Tuning a nanobody against a Pseudomonadota toxin

The target is a toxin from Pseudomonadota, or possibly one domain of it: MTGERLCILRLTSQAEADLEEIWLYGESEWSAAQADRYVDGLMAVLNLLCDMPGIARERMEFRPLVRIHPSGSHLIIYRMEEGGNLDVLRILGGCQNWRRLLEVLE

The starting binder is a 117-residue nanobody: QVQLQESGGGLVQAGGSLRLSCAASGSTSGIQFIGWYRQAPGKQRELVAVIYNGEAHYADSVKGRFTISRDNAKNTVYLQMDSLRPEDTAVYYCNAYSTLDGGRDYWGQGTQVTVSS

The two are predicted to dock like this:
Amino acid sequence: MTGERLCILRLTSQAEADLEEIWLYGESEWSAAQADRYVDGLMAVLNLLCDMPGIARERMEFRPLVRIHPSGSHLIIYRMEEGGNLDVLRILGGCQNWRRLLEVLE
Amino acid sequence: QVQLQESGGGLVQAGGSLRLSCAASGSTSGIQFIGWYRQAPGKQRELVAVIYNGEAHYADSVKGRFTISRDNAKNTVYLQMDSLRPEDTAVYYCNAYSTLDGGRDYWGQGTQVTVSS
């Protein structure tokens, strides 16, 4: 992981559940070790987005306004708080109807 | 394992240019993103530029002055720094994240850049 953080990652309970589902799927399809590596990769991307928020642009077509960034087989749905913290709202698979799921975000 | 070796730092007058190099060796095929951080005395380390998914991204403080590029044949990443200012003075670190071997950050030892007024 990076040695110093300028940004704090916050995950909603839905995003935490999304990560758990991703881990369980990876474990069932490959192995616990491979599931760990995949989730660690997602976390590394989240830290990168924290360090450089401009990597993903705000999507003006959604309410609330969110940023969407692909990582591996998933989409990271997040927003930046005014204090510089990164709020992860969802981490959704490419096969999910993610547009419908985004309609219920607060 | 990935090893990163920086070079190209030094002393330069304000308005001048430097080109930093980061040579990557080892299991480099798994590198997901690679770039440059810098740390000035008394300040927190900050991400300056990164290549991720084949695209370059920059901190606002360096946009238009710095250019990151990658030569895959040489496994080398460059940071071209133009129009240097005294506030660019820092130790510059090459950093890579690799998905191989359980996912891991790798850091070079850093190279000093000093911009005199």
């Amino acid at each position: 992981m990076t040695g110093e953080r300028l940004c704090i990652l916050r995950l909603t309970s839905q995003a935490e559940a999304d990560l758990e589902e991703i881990w369980l799927y990876g474990e069932s399809e490959w192995s616990a070790a491979q599931a760990d590596r995949y989730v660690d990769g997602l976390m590394a991307v989240l830290n990168l987005l924290c360090d450089m928020p401009g990597i993903a642009r705000e999507r003006m077509e959604f309410r609330p306004l969110v940023r969407i960034h692909p990582s591996g087989s998933h989409l990271i749905i997040y927003r930046m708080e005014e204090g510089g913290n990164l709020d992860v709202l969802r981490i959704l698979g490419g096969c999910q109807n993610w547009r419908r799921l985004l309609e219920v975000l607060e | 394992q990935v090893q990163l070796q920086e070079s190209g730092g030094g002393l330069v007058q304000a308005g001048g240019s430097l080109r930093l190099s980061c040579a990557a060796s080892g299991s480099t095929s798994g590198i997901q993103f690679i770039g440059w951080y810098r740390q000035a005395p008394g300040k927190q380390r900050e991400l300056v530029a990164v290549i991720y998914n084949g695209e370059a991204h920059y901190a606002d403080s360096v946009k238009g002055r710095f250019t990151i590029s990658r030569d895959n044949a040489k496994n080398t990443v460059y940071l071209q720094m133009d129009s240097l200012r005294p506030e660019d003075t820092a130790v510059y670190y090459c950093n890579a994240y690799s998905t191989l071997d359980g996912g891991r950050d790798y850091w070079g030892q850093g190279t000093q850049v000093t911009v005199s007024s």

The site is mostly helical, running along target residues R37, D40, G41, A44, V45, L48, D51 and I55, with H69 and P70 on a strand and E4, L6 and M52 in loops. The binder starts with F33, V50, Y52, H57 and Y97 from its CDR loops against the largely hydrophobic middle. Its framework helps too: Y37 hydrogen-bonds to target D51, L47 rests on target D51 and M52, and Q44 meets target L6. Numbering is sequential along each chain, with no antibody scheme. All structures and binding outcomes here are computed, and none has been measured.

The F33P variant's predicted affinity is far lower than that of the parent sequence. In CDR1, F33 lies against target A44 and L48, and with proline there is no reliable bound arrangement. Losing the aromatic ring probably uncovers that patch, and proline may also distort the loop.

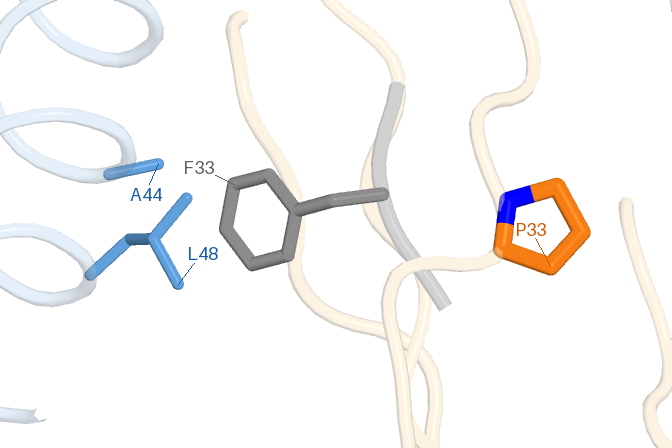
F33P beside target A44 and L48, with the old side chain in gray, the new one in orange and target residues in blue. Dashes in these pictures mark polar contacts in a single prediction; only those that persist from model to model count as bonds in the text.

I'd call H57V a heavy loser for predicted binding. H57 in CDR2 leans on target I55, and the valine variant cannot be placed with confidence. A short, branched side chain may be a poor substitute for the ring.

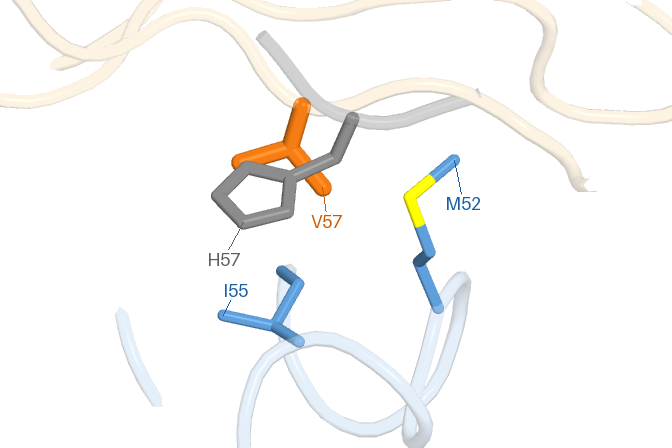
H57V with target M52 and I55.

Introducing Q32L leaves the computed affinity about unchanged. Glutamine and leucine at this CDR1 position both only graze target G41 and V45, so the added hydrophobic surface seems to go unused. The mutation is not kept.

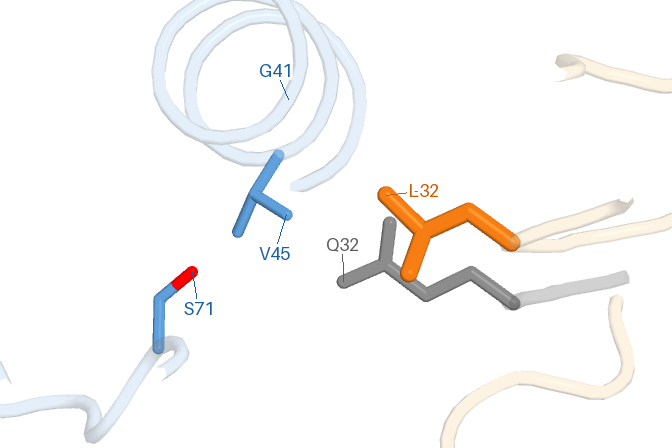
Q32L with target G41, V45 and S71.

For the Y52W variant, the modelled affinity declines sharply. Y52 in CDR2 sits among target V45, L48, I55 and H69 and hydrogen-bonds to H69. Tryptophan gives no convincing complex, perhaps because its double ring is too bulky for that space.

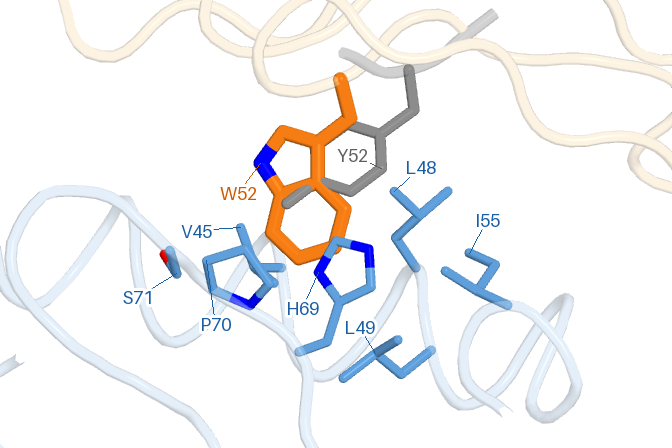
Y52W among target residues including V45, L48, I55 and H69.

The Q32N variant is predicted to bind much less strongly than the parent sequence. Shortening the side chain by one carbon leaves the binder without a dependable placement. The glutamine only brushes target G41 and V45, so the contacts don't explain a loss this large.

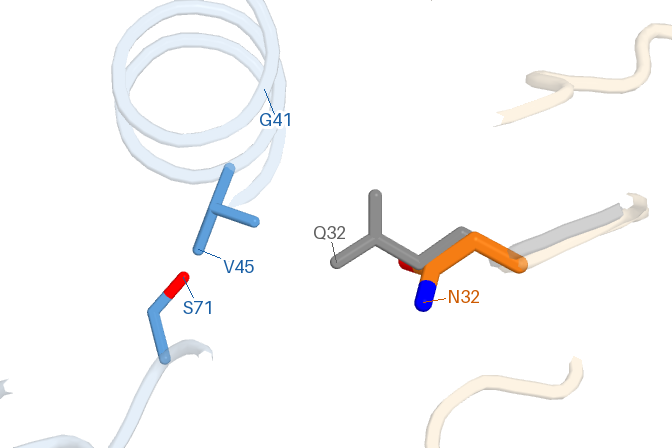
Q32N laid onto the earlier design's pose, near target G41, V45 and S71.

The Y58M variant's expected affinity looks about the same as the parent's. Either side chain at this CDR2 position just skims target M52, which suggests a peripheral role. The tyrosine stays.

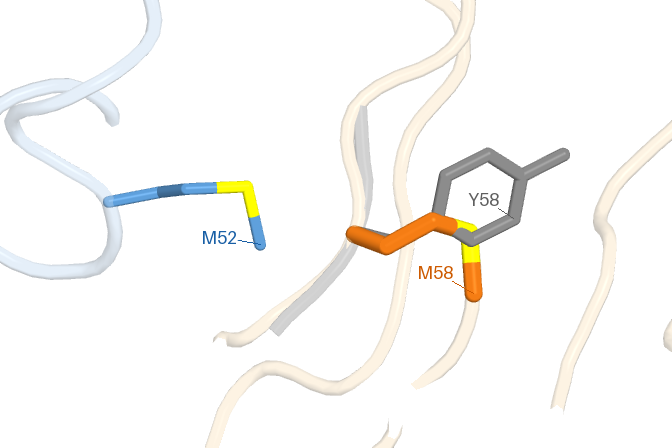
Y58M beside target M52.

I'd call G102S neutral for predicted binding. G102 in CDR3 has marginal contact with target R37 and D40, and serine keeps only a light touch on D40. Its hydroxyl apparently finds nothing useful to do, and the starting design remains the parent.

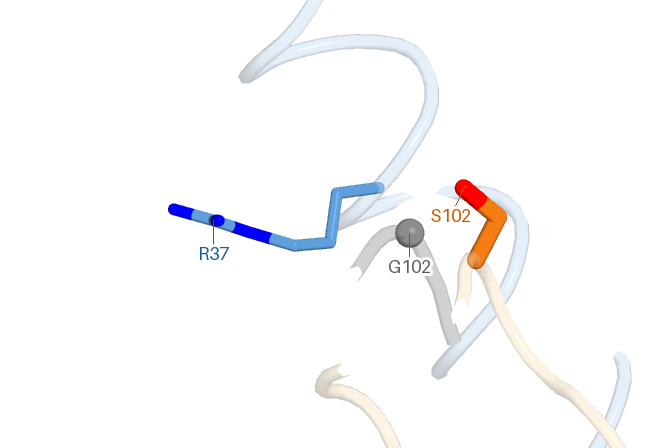
G102S beside target R37.

Introducing Y52I raises the predicted affinity, and this variant becomes the parent sequence. Isoleucine keeps the packing against target V45 and L48 while giving up target I55 and H69, hydrogen bond included. Elsewhere, binder Q44 gains contact with target E4. My reading is that a compact aliphatic group suits the two aliphatic target residues and lets the binder settle better, which outweighs the lost hydrogen bond.

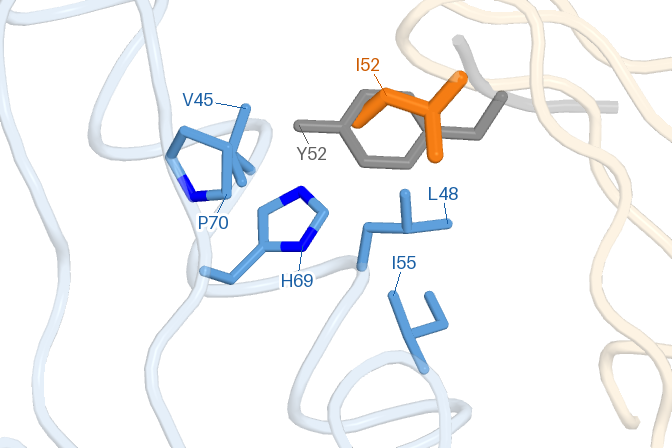
Y52I with target V45, L48, I55, H69 and P70.

For the Y97W variant, computed affinity falls steeply. In the current parent, Y97 of CDR3 lies over target G41 and A44 and hydrogen-bonds to the backbone of target D40. Such small residues leave room for a flat ring to approach the helix closely. Tryptophan is larger and lacks the hydroxyl, and either difference could explain why no credible complex emerges.

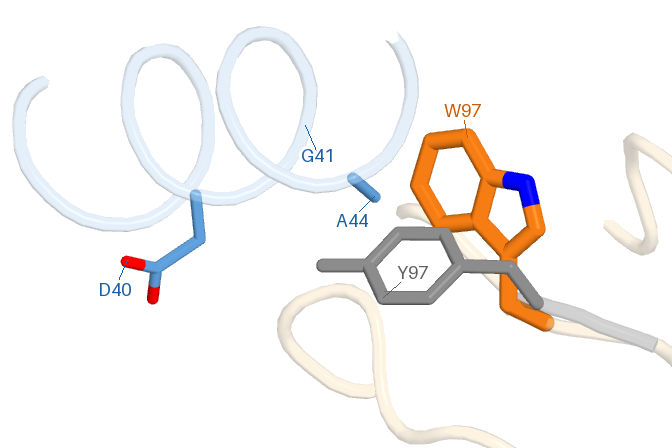
Y97W laid onto the earlier design's pose, near target D40, G41 and A44.

Q32L, now made alongside I52, is predicted to bind more strongly than the parent sequence and is carried forward. Where glutamine hardly reaches target G41, leucine sits against both G41 and V45, and binder I52 picks up target H69. The same mutation is neutral with Y52 present, so the change at 52 plausibly lets the leucine reach the helix. A neutral mutation can be worth retesting once the interface around it changes.

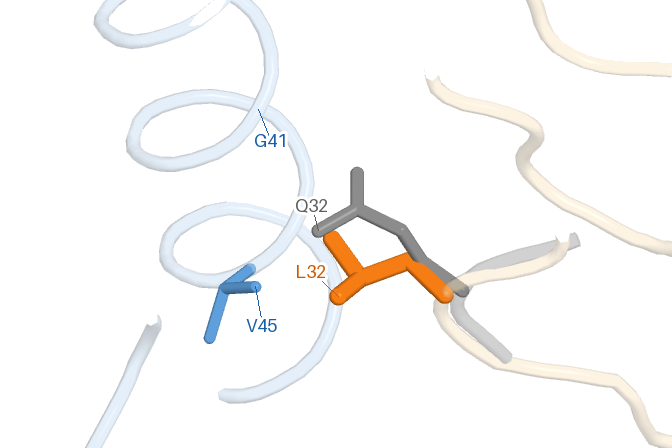
Q32L with target G41 and V45.

The H57M variant's modelled affinity comes out far below that of the new parent. Methionine still touches target I55, but binder I52 loses target L48. The flexible chain may support CDR2 less well than histidine does, with the cost appearing at a neighbouring contact.

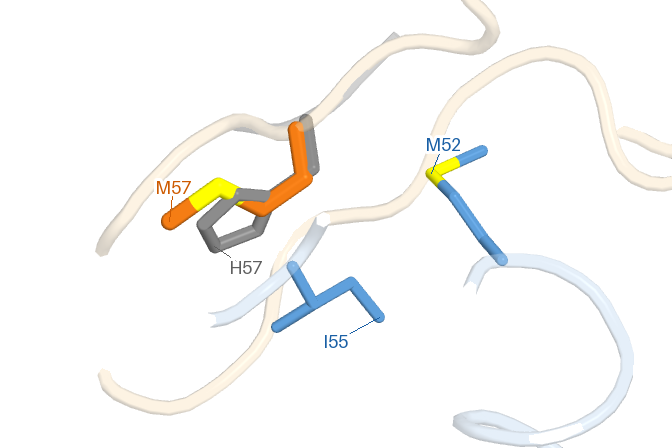
H57M with target M52 and I55.

I'd call I52F a big loser for predicted binding. Phenylalanine reaches the same target residues as isoleucine, namely V45, L48 and H69, yet binder F33 loses target V45 and binder L47 loses target L48. The ring probably props the surfaces apart, which fits with isoleucine also being favored over tyrosine and with the poor result for tryptophan.

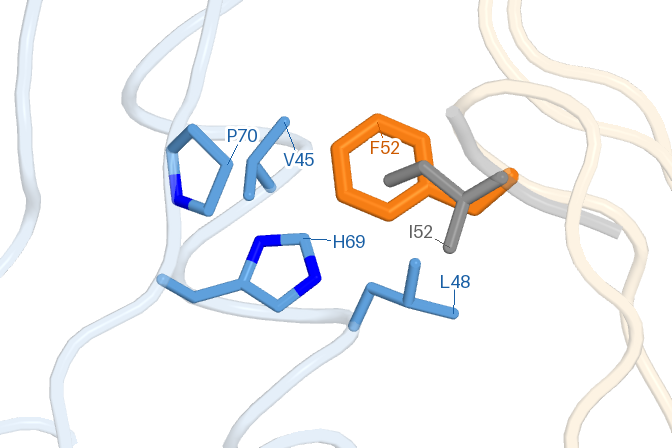
I52F with target V45, L48, H69 and P70.

Introducing H57Y lowers the expected affinity. Tyrosine maintains the contact with target I55, while binder I52 comes away from target H69. Taken with valine and methionine, this suggests that touching I55 is not enough, and that histidine's particular size and polarity help CDR2 sit well.

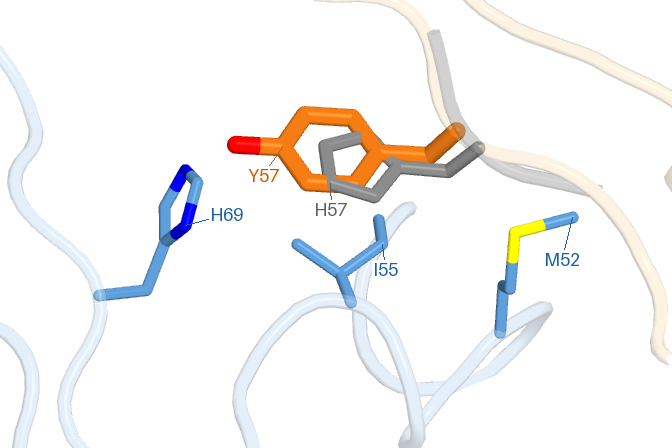
H57Y with target M52, I55 and H69.

For the V50M variant, predicted affinity drops a long way. V50 in CDR2 rests on target L48, and with methionine the binding mode becomes uncertain. Binder F33, L47 and I52 also crowd around that leucine, so there is probably little room for a longer side chain.

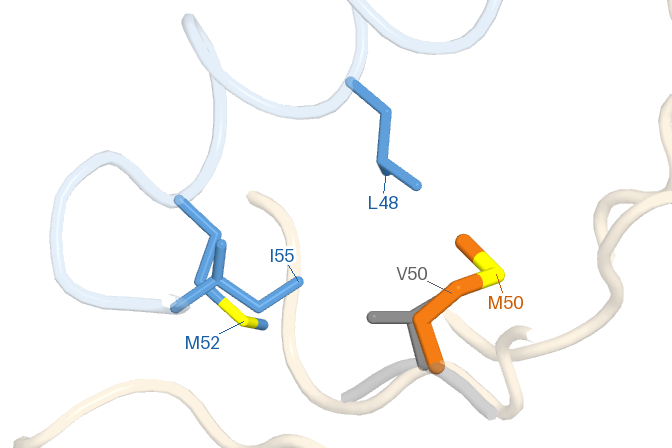
V50M with target L48, M52 and I55.

The Y97F variant is computed to bind far more weakly than the parent sequence. Phenylalanine retains a ring that could cover target G41 and A44, but no trustworthy complex results. Only the hydroxyl is removed, which points to its hydrogen bond with the target D40 backbone as important and also fits the tryptophan result.

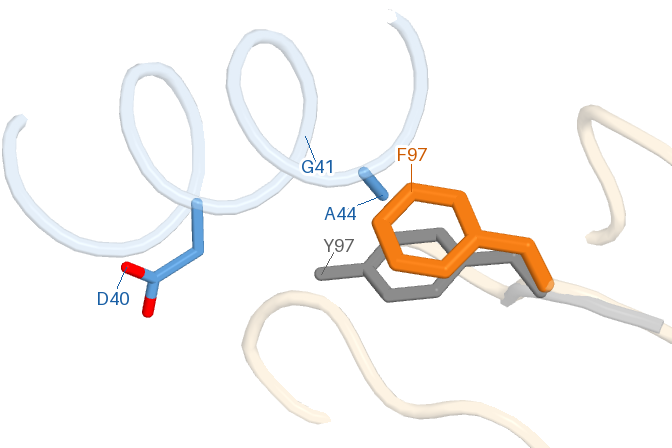
Y97F laid onto the earlier design's pose, near target D40, G41 and A44.

The F33W variant's predicted affinity is lower than the parent's. Tryptophan covers target A44, V45 and L48 just as phenylalanine does, but binder I52 loses target L48 and binder Y97 loses its hydrogen bond to target D40. The extra bulk seems to push its neighbours out of place, so F33 stays.

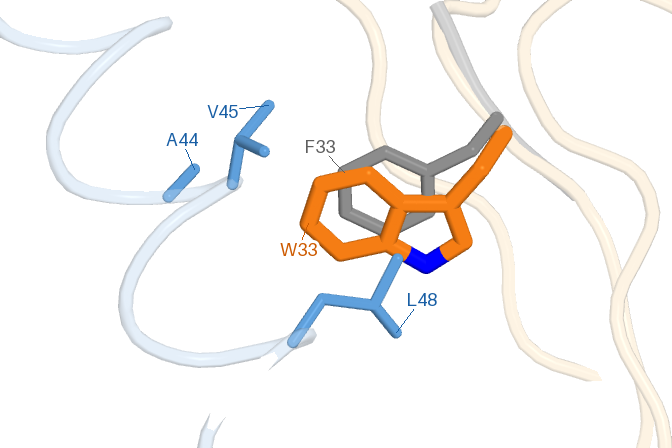
F33W with target A44, V45 and L48.

The best design carries Y52I and Q32L, and it is predicted to bind far better than the start, with a confidently modelled interface: QVQLQESGGGLVQAGGSLRLSCAASGSTSGILFIGWYRQAPGKQRELVAVIINGEAHYADSVKGRFTISRDNAKNTVYLQMDSLRPEDTAVYYCNAYSTLDGGRDYWGQGTQVTVSS

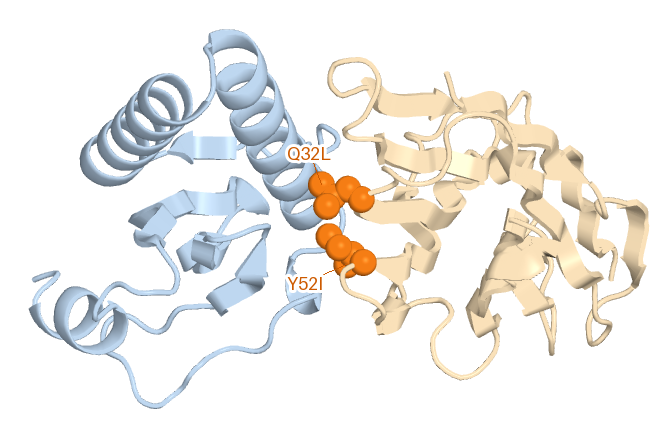
The whole final complex, with the target in pale blue, the binder in pale orange and the side chains changed by Q32L and Y52I as orange spheres.

For this target, the predictions favor a closely fitted hydrophobic cover over its G41, A44, V45 and L48. On the binder, that means phenylalanine at 33, a small valine at 50, a compact isoleucine at 52 and, with that isoleucine in place, leucine at 32. They also favor tyrosine at 97, whose hydroxyl reaches the target D40 backbone, and histidine at 57 against target I55. The final model includes hydrogen bonds from binder Y37 to target D51 and from binder N53 to the target P70 backbone, plus packing by framework Q44 and L47, though no variant tests those positions. Binder positions 58 and 102 each tolerate the one substitution tried, without gain.

The predictions argue against aromatic rings at binder position 52, extra bulk at 33, 50 or 97, proline at 33, asparagine at 32, removing the Y97 hydroxyl, and swapping H57 for valine, methionine or tyrosine. Several unfavorable mutations keep their own contacts while their neighbours lose some, so judge each side chain by how the whole interface fits around it.